The binder covers a continuous patch on its target, built from an N-terminal helix, neighbouring strands and the loops between them. The target is a predicted DNA-binding protein of the MmcQ/YjbR family from Flavobacterium, and the binder is a 77-residue helical minibinder. Every structure and every effect on binding described here comes from a model's computed judgement of the interface, not from measurement.

Target sequence: MDIEKIDKICKDLPHVEVEIKWKSDLVYMVARKMFCVIDLEAIPTSVAFKVSNEDFDEISTQINFKPAPYFAQHKWVTVINISEISTIELKKHIVKSYELVKAKLSKKVLRDFDQ
Starting binder sequence: MSEKIEEEALREAVQEAEYYLGIFAKYEEKFKNDKDKKRKINELYKLLKEVLEGSKSATVIRKVLIILVINLNRVLQ

On the target, the patch includes Ile3, Glu4 and Asp7 on the helix, Val18 to Ile20 and Leu26 on strands, and the loop residues Ser24 and Leu40 to Thr45. The binder's helix 2 lies over the strands, with Leu47 reaching Val18, Glu19, Ile20 and Leu26. Its helix 3 faces the target's helix and the loop around Leu40. Each candidate below changes the current lead, which at first is the starting design.

Would Lys63Trp/Asn71Trp likely compromise the hold of the binder on the target?

Yes, likely compromising it, so the starting design remains the lead. On helix 3, Lys63 touches the target's Ile3 and Leu40 and hydrogen-bonds to Thr45 and the backbone of Leu40, while Asn71 hydrogen-bonds to the target's Asp7. The model gives no reliable placement for either tryptophan. Bulky aromatic rings probably replace these polar contacts poorly, but the two substitutions can't be judged separately.

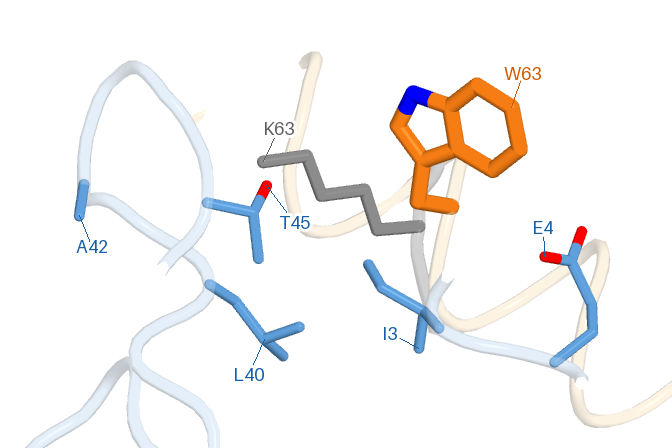
Lys63Trp laid onto the earlier design's pose, near the target's Ile3, Glu4, Leu40, Ala42 and Thr45; old side chain gray, new one orange, target residues blue. Dashes in these pictures mark polar contacts in a single prediction; the text follows the consensus of the predictions, so the two can differ.

Which direction does the affinity for the target move with Glu50Gln?

Upward, by the model's prediction, and the substitution is carried forward. Residue 50 sits on helix 2, over the target's Ile20. Glutamate contacts Ile20 and hydrogen-bonds to its backbone, and glutamine does both as well. What changes is the charge: losing a negative one close to the target's Glu19 may ease repulsion.

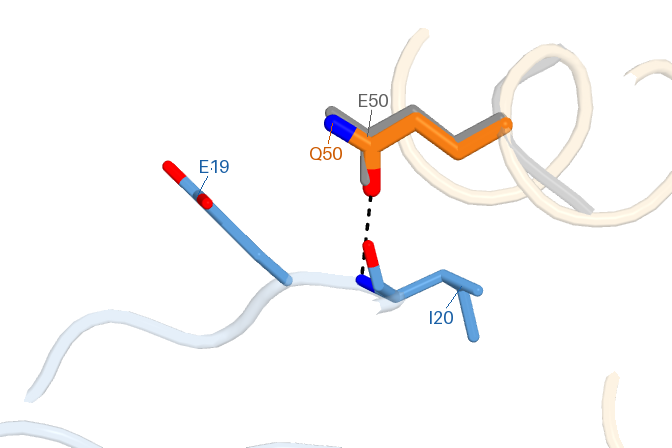
Glu50Gln beside the target's Glu19 and Ile20.

How would you characterise the impact of Leu47Trp on the bound state?

The bound state is predicted to be strongly destabilised, and the lead stays as it was. Leu47, on helix 2, nestles against the target's Val18, Glu19, Ile20 and Leu26. With tryptophan, the model no longer settles on a dependable arrangement, so no new contacts can be read. The larger side chain is probably too big for a space that leucine already fills.

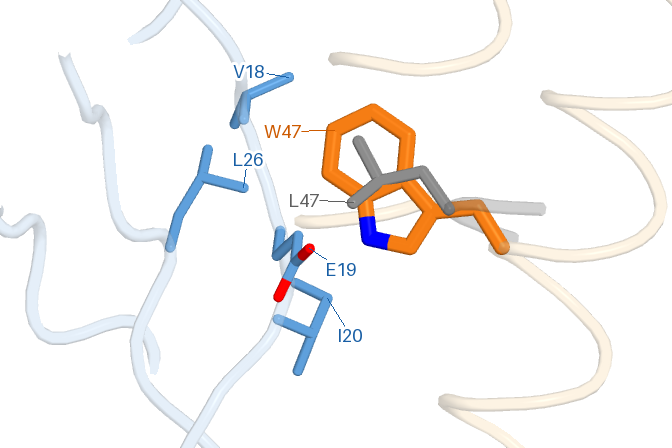
Leu47Trp beside the target's Val18, Glu19, Ile20 and Leu26.

How should the Asn71Phe variant be ranked against the current lead in binding the target?

Far below it, according to the prediction, so Asn71 is kept. This helix 3 residue hydrogen-bonds to the target's Asp7. Phenylalanine has no polar group in its side chain to replace that bond, which probably matters beside a charged residue. Its own position in the complex is left uncertain.

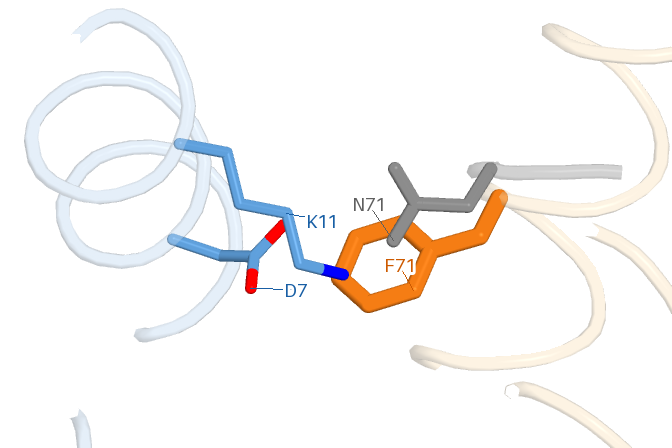
Asn71Phe beside the target's Asp7 and Lys11.

Would Asn71Lys likely compromise the hold of the binder on the target?

Yes, and badly, the model expects; the lead is unchanged. It's a useful surprise, because a positive lysine might seem a natural partner for the target's negative Asp7, to which Asn71 hydrogen-bonds. The lysine can't be placed with confidence, and the contacts don't explain the size of the drop. Opposite charge alone is evidently not enough here.

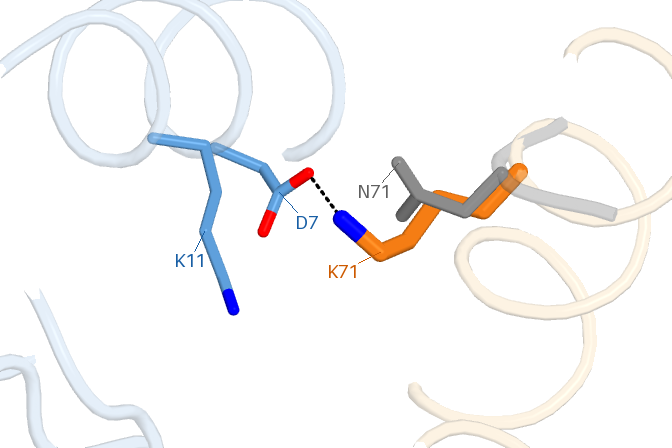
Asn71Lys beside the target's Asp7 and Lys11.

Which direction does the affinity for the target move with Val60Leu/Ile66Val/Asn71Ser?

Sharply downward, in the prediction, and none of the three is adopted. All sit on helix 3. Val60 touches the target's Ser24, Leu40 and Glu41, Ile66 rests on Glu4, and Asn71 hydrogen-bonds to Asp7. None of the replacements has a trustworthy position. Serine is polar but shorter than asparagine, so it may not reach Asp7, though the blame can't be divided among the three.

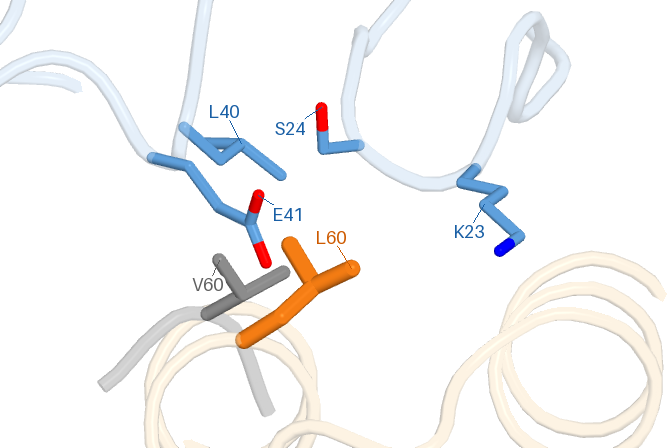
Val60Leu beside the target's Lys23, Ser24, Leu40 and Glu41.

How would you characterise the impact of Gly54Gln on the bound state?

The bound state is predicted to be stabilised, and Gln54 joins the lead. Glycine, near the end of helix 2, makes only a marginal contact with the target's Lys23. Glutamine rests against Ile20 and Lys23 and hydrogen-bonds to the backbone of both. The likely reason is simple: a long polar side chain now does work where there was none.

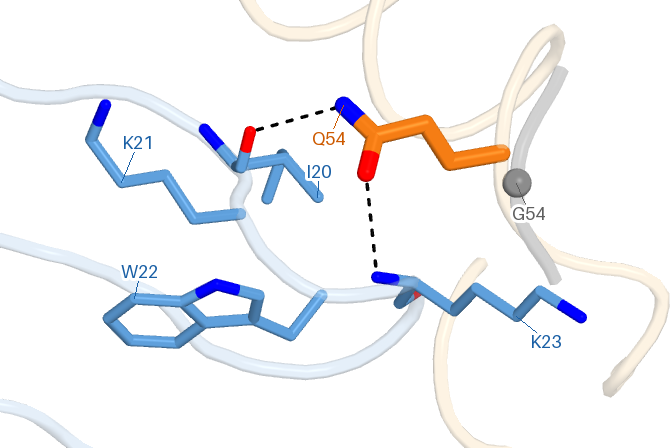
Gly54Gln beside the target's Ile20, Lys21, Trp22 and Lys23.

How should the Val60Ala/Leu76Ile variant be ranked against the current lead in binding the target?

Above it, the model predicts, so both substitutions are carried forward. Alanine at position 60 keeps the contact with the target's Leu40 but gives up those with Ser24 and Glu41. Elsewhere in the binder, Ser55 now hydrogen-bonds to Ser24, Ser57 meets Glu41, and Lys63 adds a hydrogen bond to the backbone of Ala42. The smaller alanine may leave room for this closer fit. Residue 76 has no steady target contact before or after, but its share remains untested.

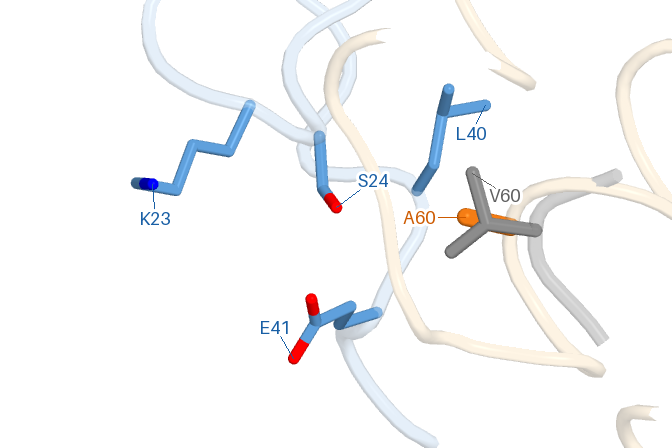
Val60Ala beside the target's Lys23, Ser24, Leu40 and Glu41.

Would Leu47Ile/Lys63Ser/Ile70Met likely compromise the hold of the binder on the target?

Yes, severely, by the computed ranking, and the lead stands. Leu47 covers the target's strand residues, Lys63 links Ile3, Leu40, Ala42 and Thr45, and Ile70 rests on Glu4. The variant's contacts are too uncertain to read. Serine is much shorter than lysine and uncharged, so it probably can't span the same group of partners, but the three changes came together and none can be singled out.

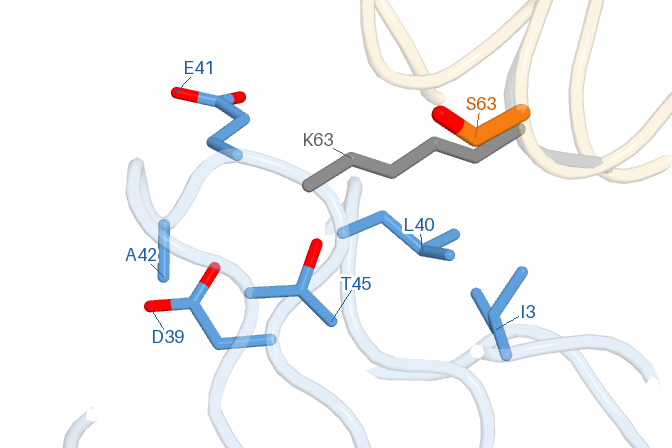
Lys63Ser laid onto the earlier design's pose, near the target's Ile3, Asp39, Leu40, Glu41, Ala42 and Thr45.

Which direction does the affinity for the target move with Met1Ser/Lys63Arg/Ile67Leu?

Upward, in the prediction, and all three are kept. Arg63 preserves every contact lysine had: Ile3, Leu40, Thr45 and the backbone of Leu40 and Ala42. On the same helix, Leu67 still meets the target's Asp7 but trades Ile3 for Glu4. Residue 1 has no steady contact either way. Arginine keeps the length and positive charge of lysine, which probably explains why the network survives; the source of the gain is not isolated.

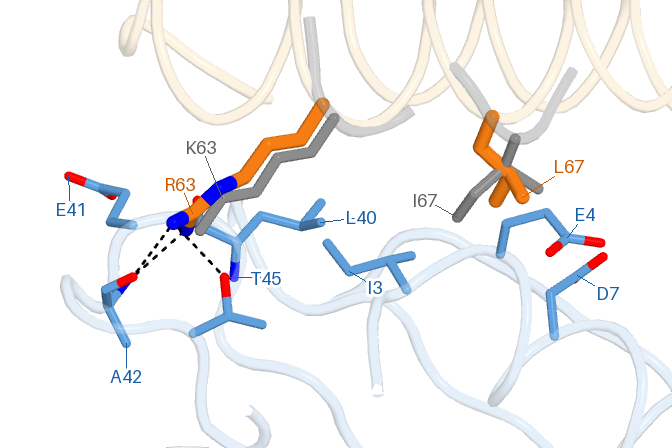
Lys63Arg and Ile67Leu beside the target's Ile3, Glu4, Asp7, Leu40, Glu41, Ala42 and Thr45.

How would you characterise the impact of Tyr27Asn/Val51Ile/Thr59Leu on the bound state?

The bound state is predicted to be stabilised, and the trio enters the lead. Residue 27, on helix 1, has no steady target contact before or after. On helix 2, Ile51 stays against the target's Ile20, as valine did. The visible change is at the start of helix 3, where Thr59 only grazes Leu40 but Leu59 rests on Glu41 and Ile43. That added greasy surface may help, though the three were not tried apart.

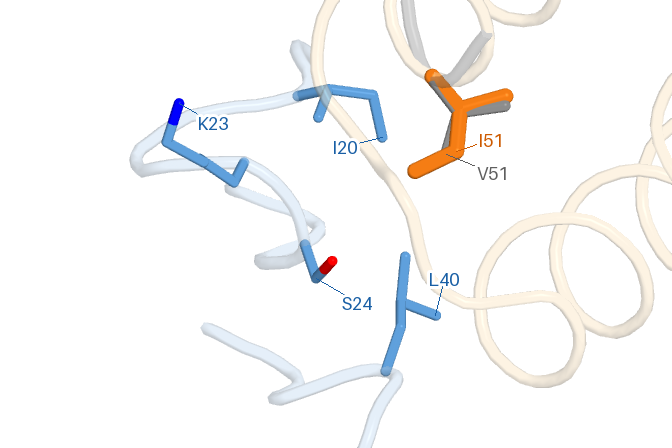
Val51Ile beside the target's Ile20, Lys23, Ser24 and Leu40.

How should the Ile70Asn variant be ranked against the current lead in binding the target?

About level with it, the model suggests, so the lead keeps Ile70. Isoleucine rests on the target's Glu4 from helix 3, and asparagine barely reaches it. Losing that contact costs little in the prediction, perhaps because a greasy side chain gains little from a charged neighbour.

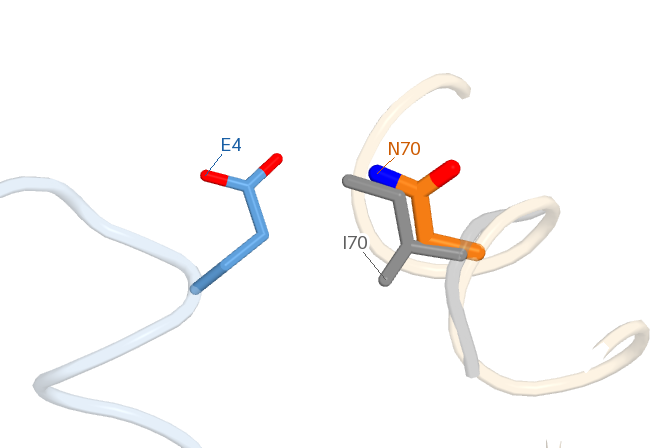
Ile70Asn beside the target's Glu4.

Would Glu8Lys likely compromise the hold of the binder on the target?

Unlikely; the hold is expected to stay about the same, and Glu8 is retained. This residue is on helix 1, with no steady contact to the target as glutamate or as lysine. Even a full reversal of charge seems to matter little at this distance.

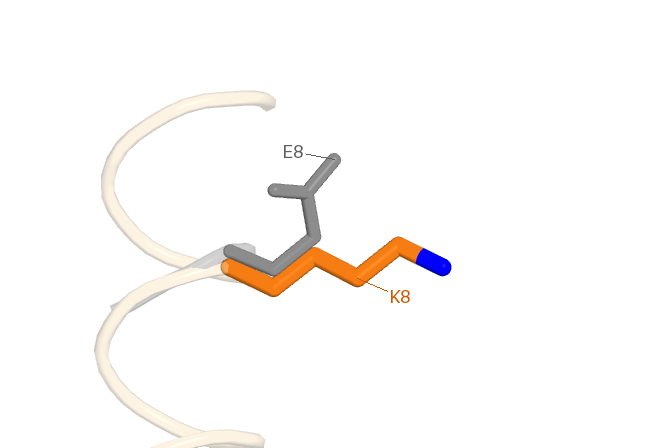
Glu8Lys on the binder, with no target residue close enough to be drawn.

Which direction does the affinity for the target move with Leu47Met/Ser57His/Arg63Thr?

Steeply downward, by the model's estimate, and the lead is unchanged. Met47 keeps only Val18 of leucine's four target partners. His57 still meets Glu41, as serine did. Thr63 loses arginine's hydrogen bonds and merely brushes Ile3 and Leu40, while Gln50 and Leu59 also lose contacts. Threonine is short and uncharged, so it probably can't replace arginine's reach, but the substitutions share the result.

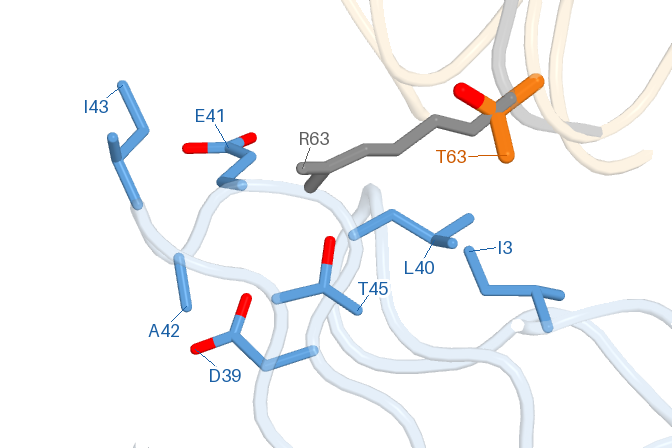
Arg63Thr beside the target's Ile3, Asp39, Leu40, Glu41, Ala42, Ile43 and Thr45.

How would you characterise the impact of Leu47Met/Ile51Val/Ser55Ala on the bound state?

The bound state is predicted to be strongly destabilised, and nothing is carried forward. Here Met47 keeps all four of leucine's target contacts, and Val51 still touches Ile20. Ala55 loses serine's hydrogen bond to Ser24, leaving a bond between its own backbone and that of Lys23, and Ser57 no longer meets Glu41. Alanine's lack of a polar group accounts for the first loss, but these modest changes don't fully explain so large a fall.

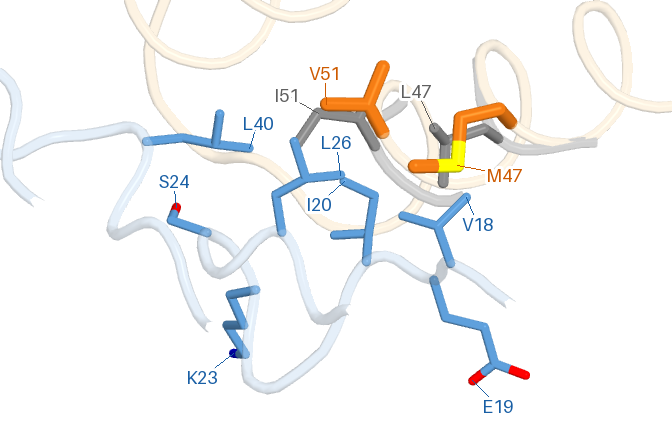
Leu47Met and Ile51Val beside the target's Val18, Glu19, Ile20, Lys23, Ser24, Leu26 and Leu40.

How should the Lys56Arg variant be ranked against the current lead in binding the target?

Roughly level with it, in the prediction, so Lys56 stays. The residue lies in the loop between helices 2 and 3 and has no steady target contact in either form. The swap also preserves the positive charge, so little change is unsurprising.

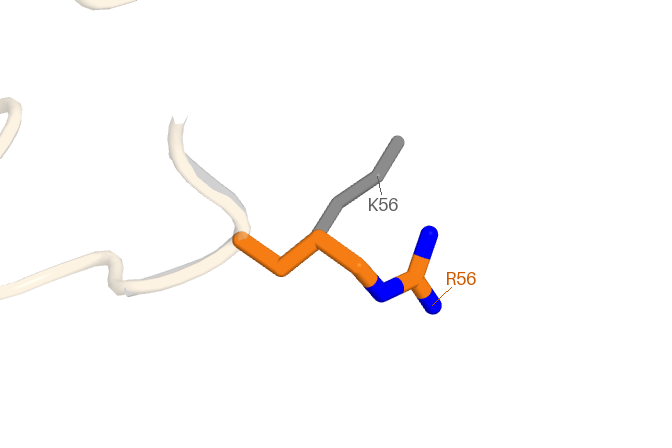
Lys56Arg on the binder, with no target residue close enough to be drawn.

Would Asp36Val likely compromise the hold of the binder on the target?

Unlikely; the computed hold stays about the same, and the lead keeps Asp36. Located early in helix 2, this residue makes no steady contact with the target before or after. Removing its charge therefore probably takes nothing from the interface.

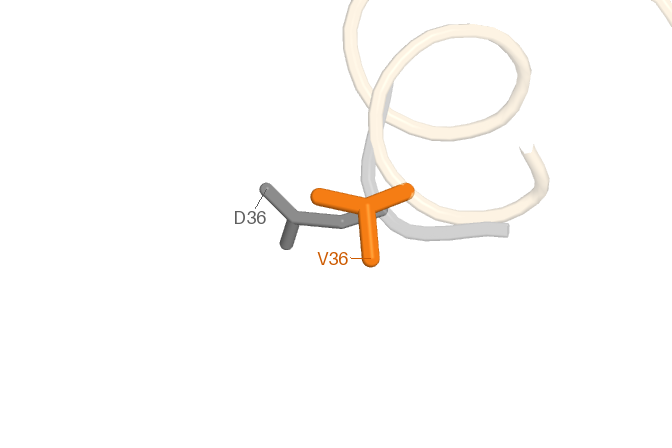
Asp36Val on the binder, with no target residue close enough to be drawn.

Which direction does the affinity for the target move with Val14Thr/Lys38Tyr?

Far downward, the model predicts, and neither substitution is taken up. Yet neither position, on helix 1 or helix 2, steadily touches the target in either form. The shifts are elsewhere: Gln50 loses Glu19, Val64 loses Leu40, and Leu67 exchanges Asp7 for Ile3, while the binder's Glu43 gains a salt bridge with the target's Lys11. The contacts don't settle the cause; one possibility is that a polar threonine or a bulky tyrosine disturbs the binder itself.

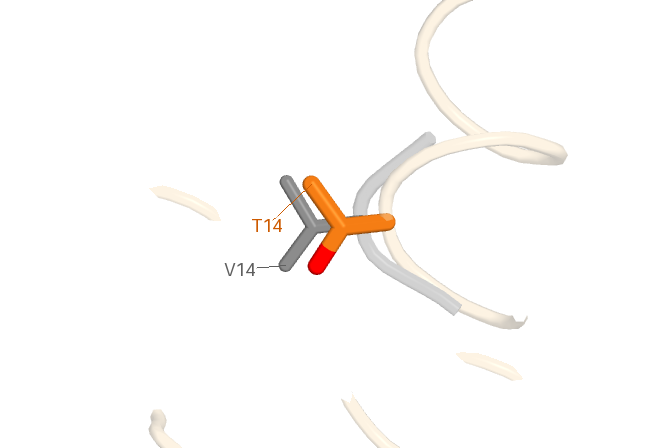
Val14Thr on the binder, with no target residue close enough to be drawn.

How would you characterise the impact of Leu59Phe/Leu67Ile on the bound state?

The bound state is predicted to be destabilised, and both leucines remain. Phe59 keeps leucine's contacts with the target's Glu41 and Ile43. Ile67 still meets Asp7 but swaps Glu4 for Ile3. Contacts of similar extent don't explain the loss, and the two effects can't be separated.

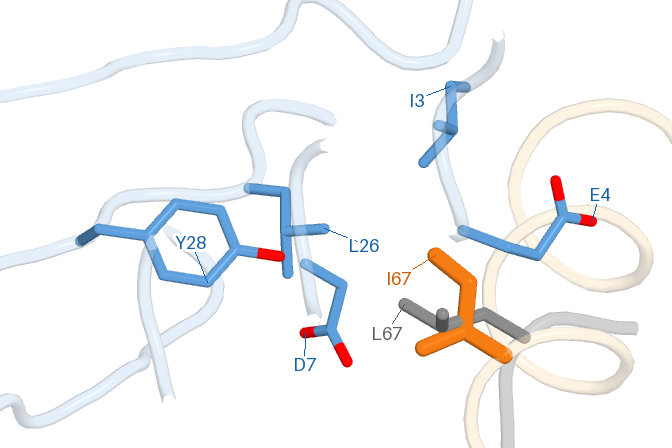
Leu67Ile beside the target's Ile3, Glu4, Asp7, Leu26 and Tyr28.

The best design overall is therefore the lead that emerged from Tyr27Asn/Val51Ile/Thr59Leu, predicted to bind far better than the starting design.

Final binder sequence: SSEKIEEEALREAVQEAEYYLGIFAKNEEKFKNDKDKKRKINELYKLLKQILEQSKSALAIRRVLILLVINLNRVIQ

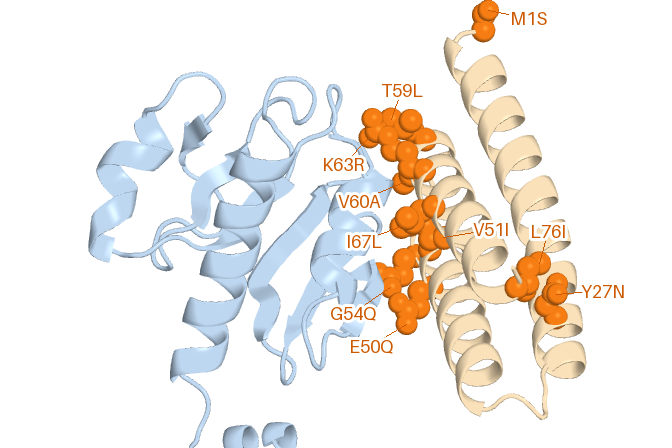
The whole final complex, with the target pale blue, the binder pale orange and the side chains that differ from the start shown as orange spheres.

What does this target want from a binder? Over its strands, the predictions favor leucine at position 47: tryptophan alone fares far worse, and every set containing isoleucine or methionine there also falls. Nearby, they favor neutral, polar glutamines at 50 and 54, both hydrogen-bonding to the target's backbone, and a greasy residue at 51 against Ile20.

Around the target's Leu40 loop, they favor a long, positive side chain at 63. Arginine appears in a winning set, while sets with tryptophan, serine or threonine there lose. Small alanine at 60 and leucine at 59 also arrive in winning sets, though their own shares are unproven.

Facing the target's helix, asparagine at 71 is the choice to protect. Phenylalanine and lysine each fail alone, so neither grease nor a positive charge is an adequate substitute beside Asp7. Leucine at 67 looks preferable to isoleucine, but only from combined changes. Position 70 is more forgiving, at least of asparagine.

Avoid oversized side chains at 47, short ones at 63, and the assumption that opposite charges always help. Single changes at 8, 36 and 56, away from the target, make little predicted difference, but the Val14Thr/Lys38Tyr result warns that distance from the interface doesn't guarantee safety.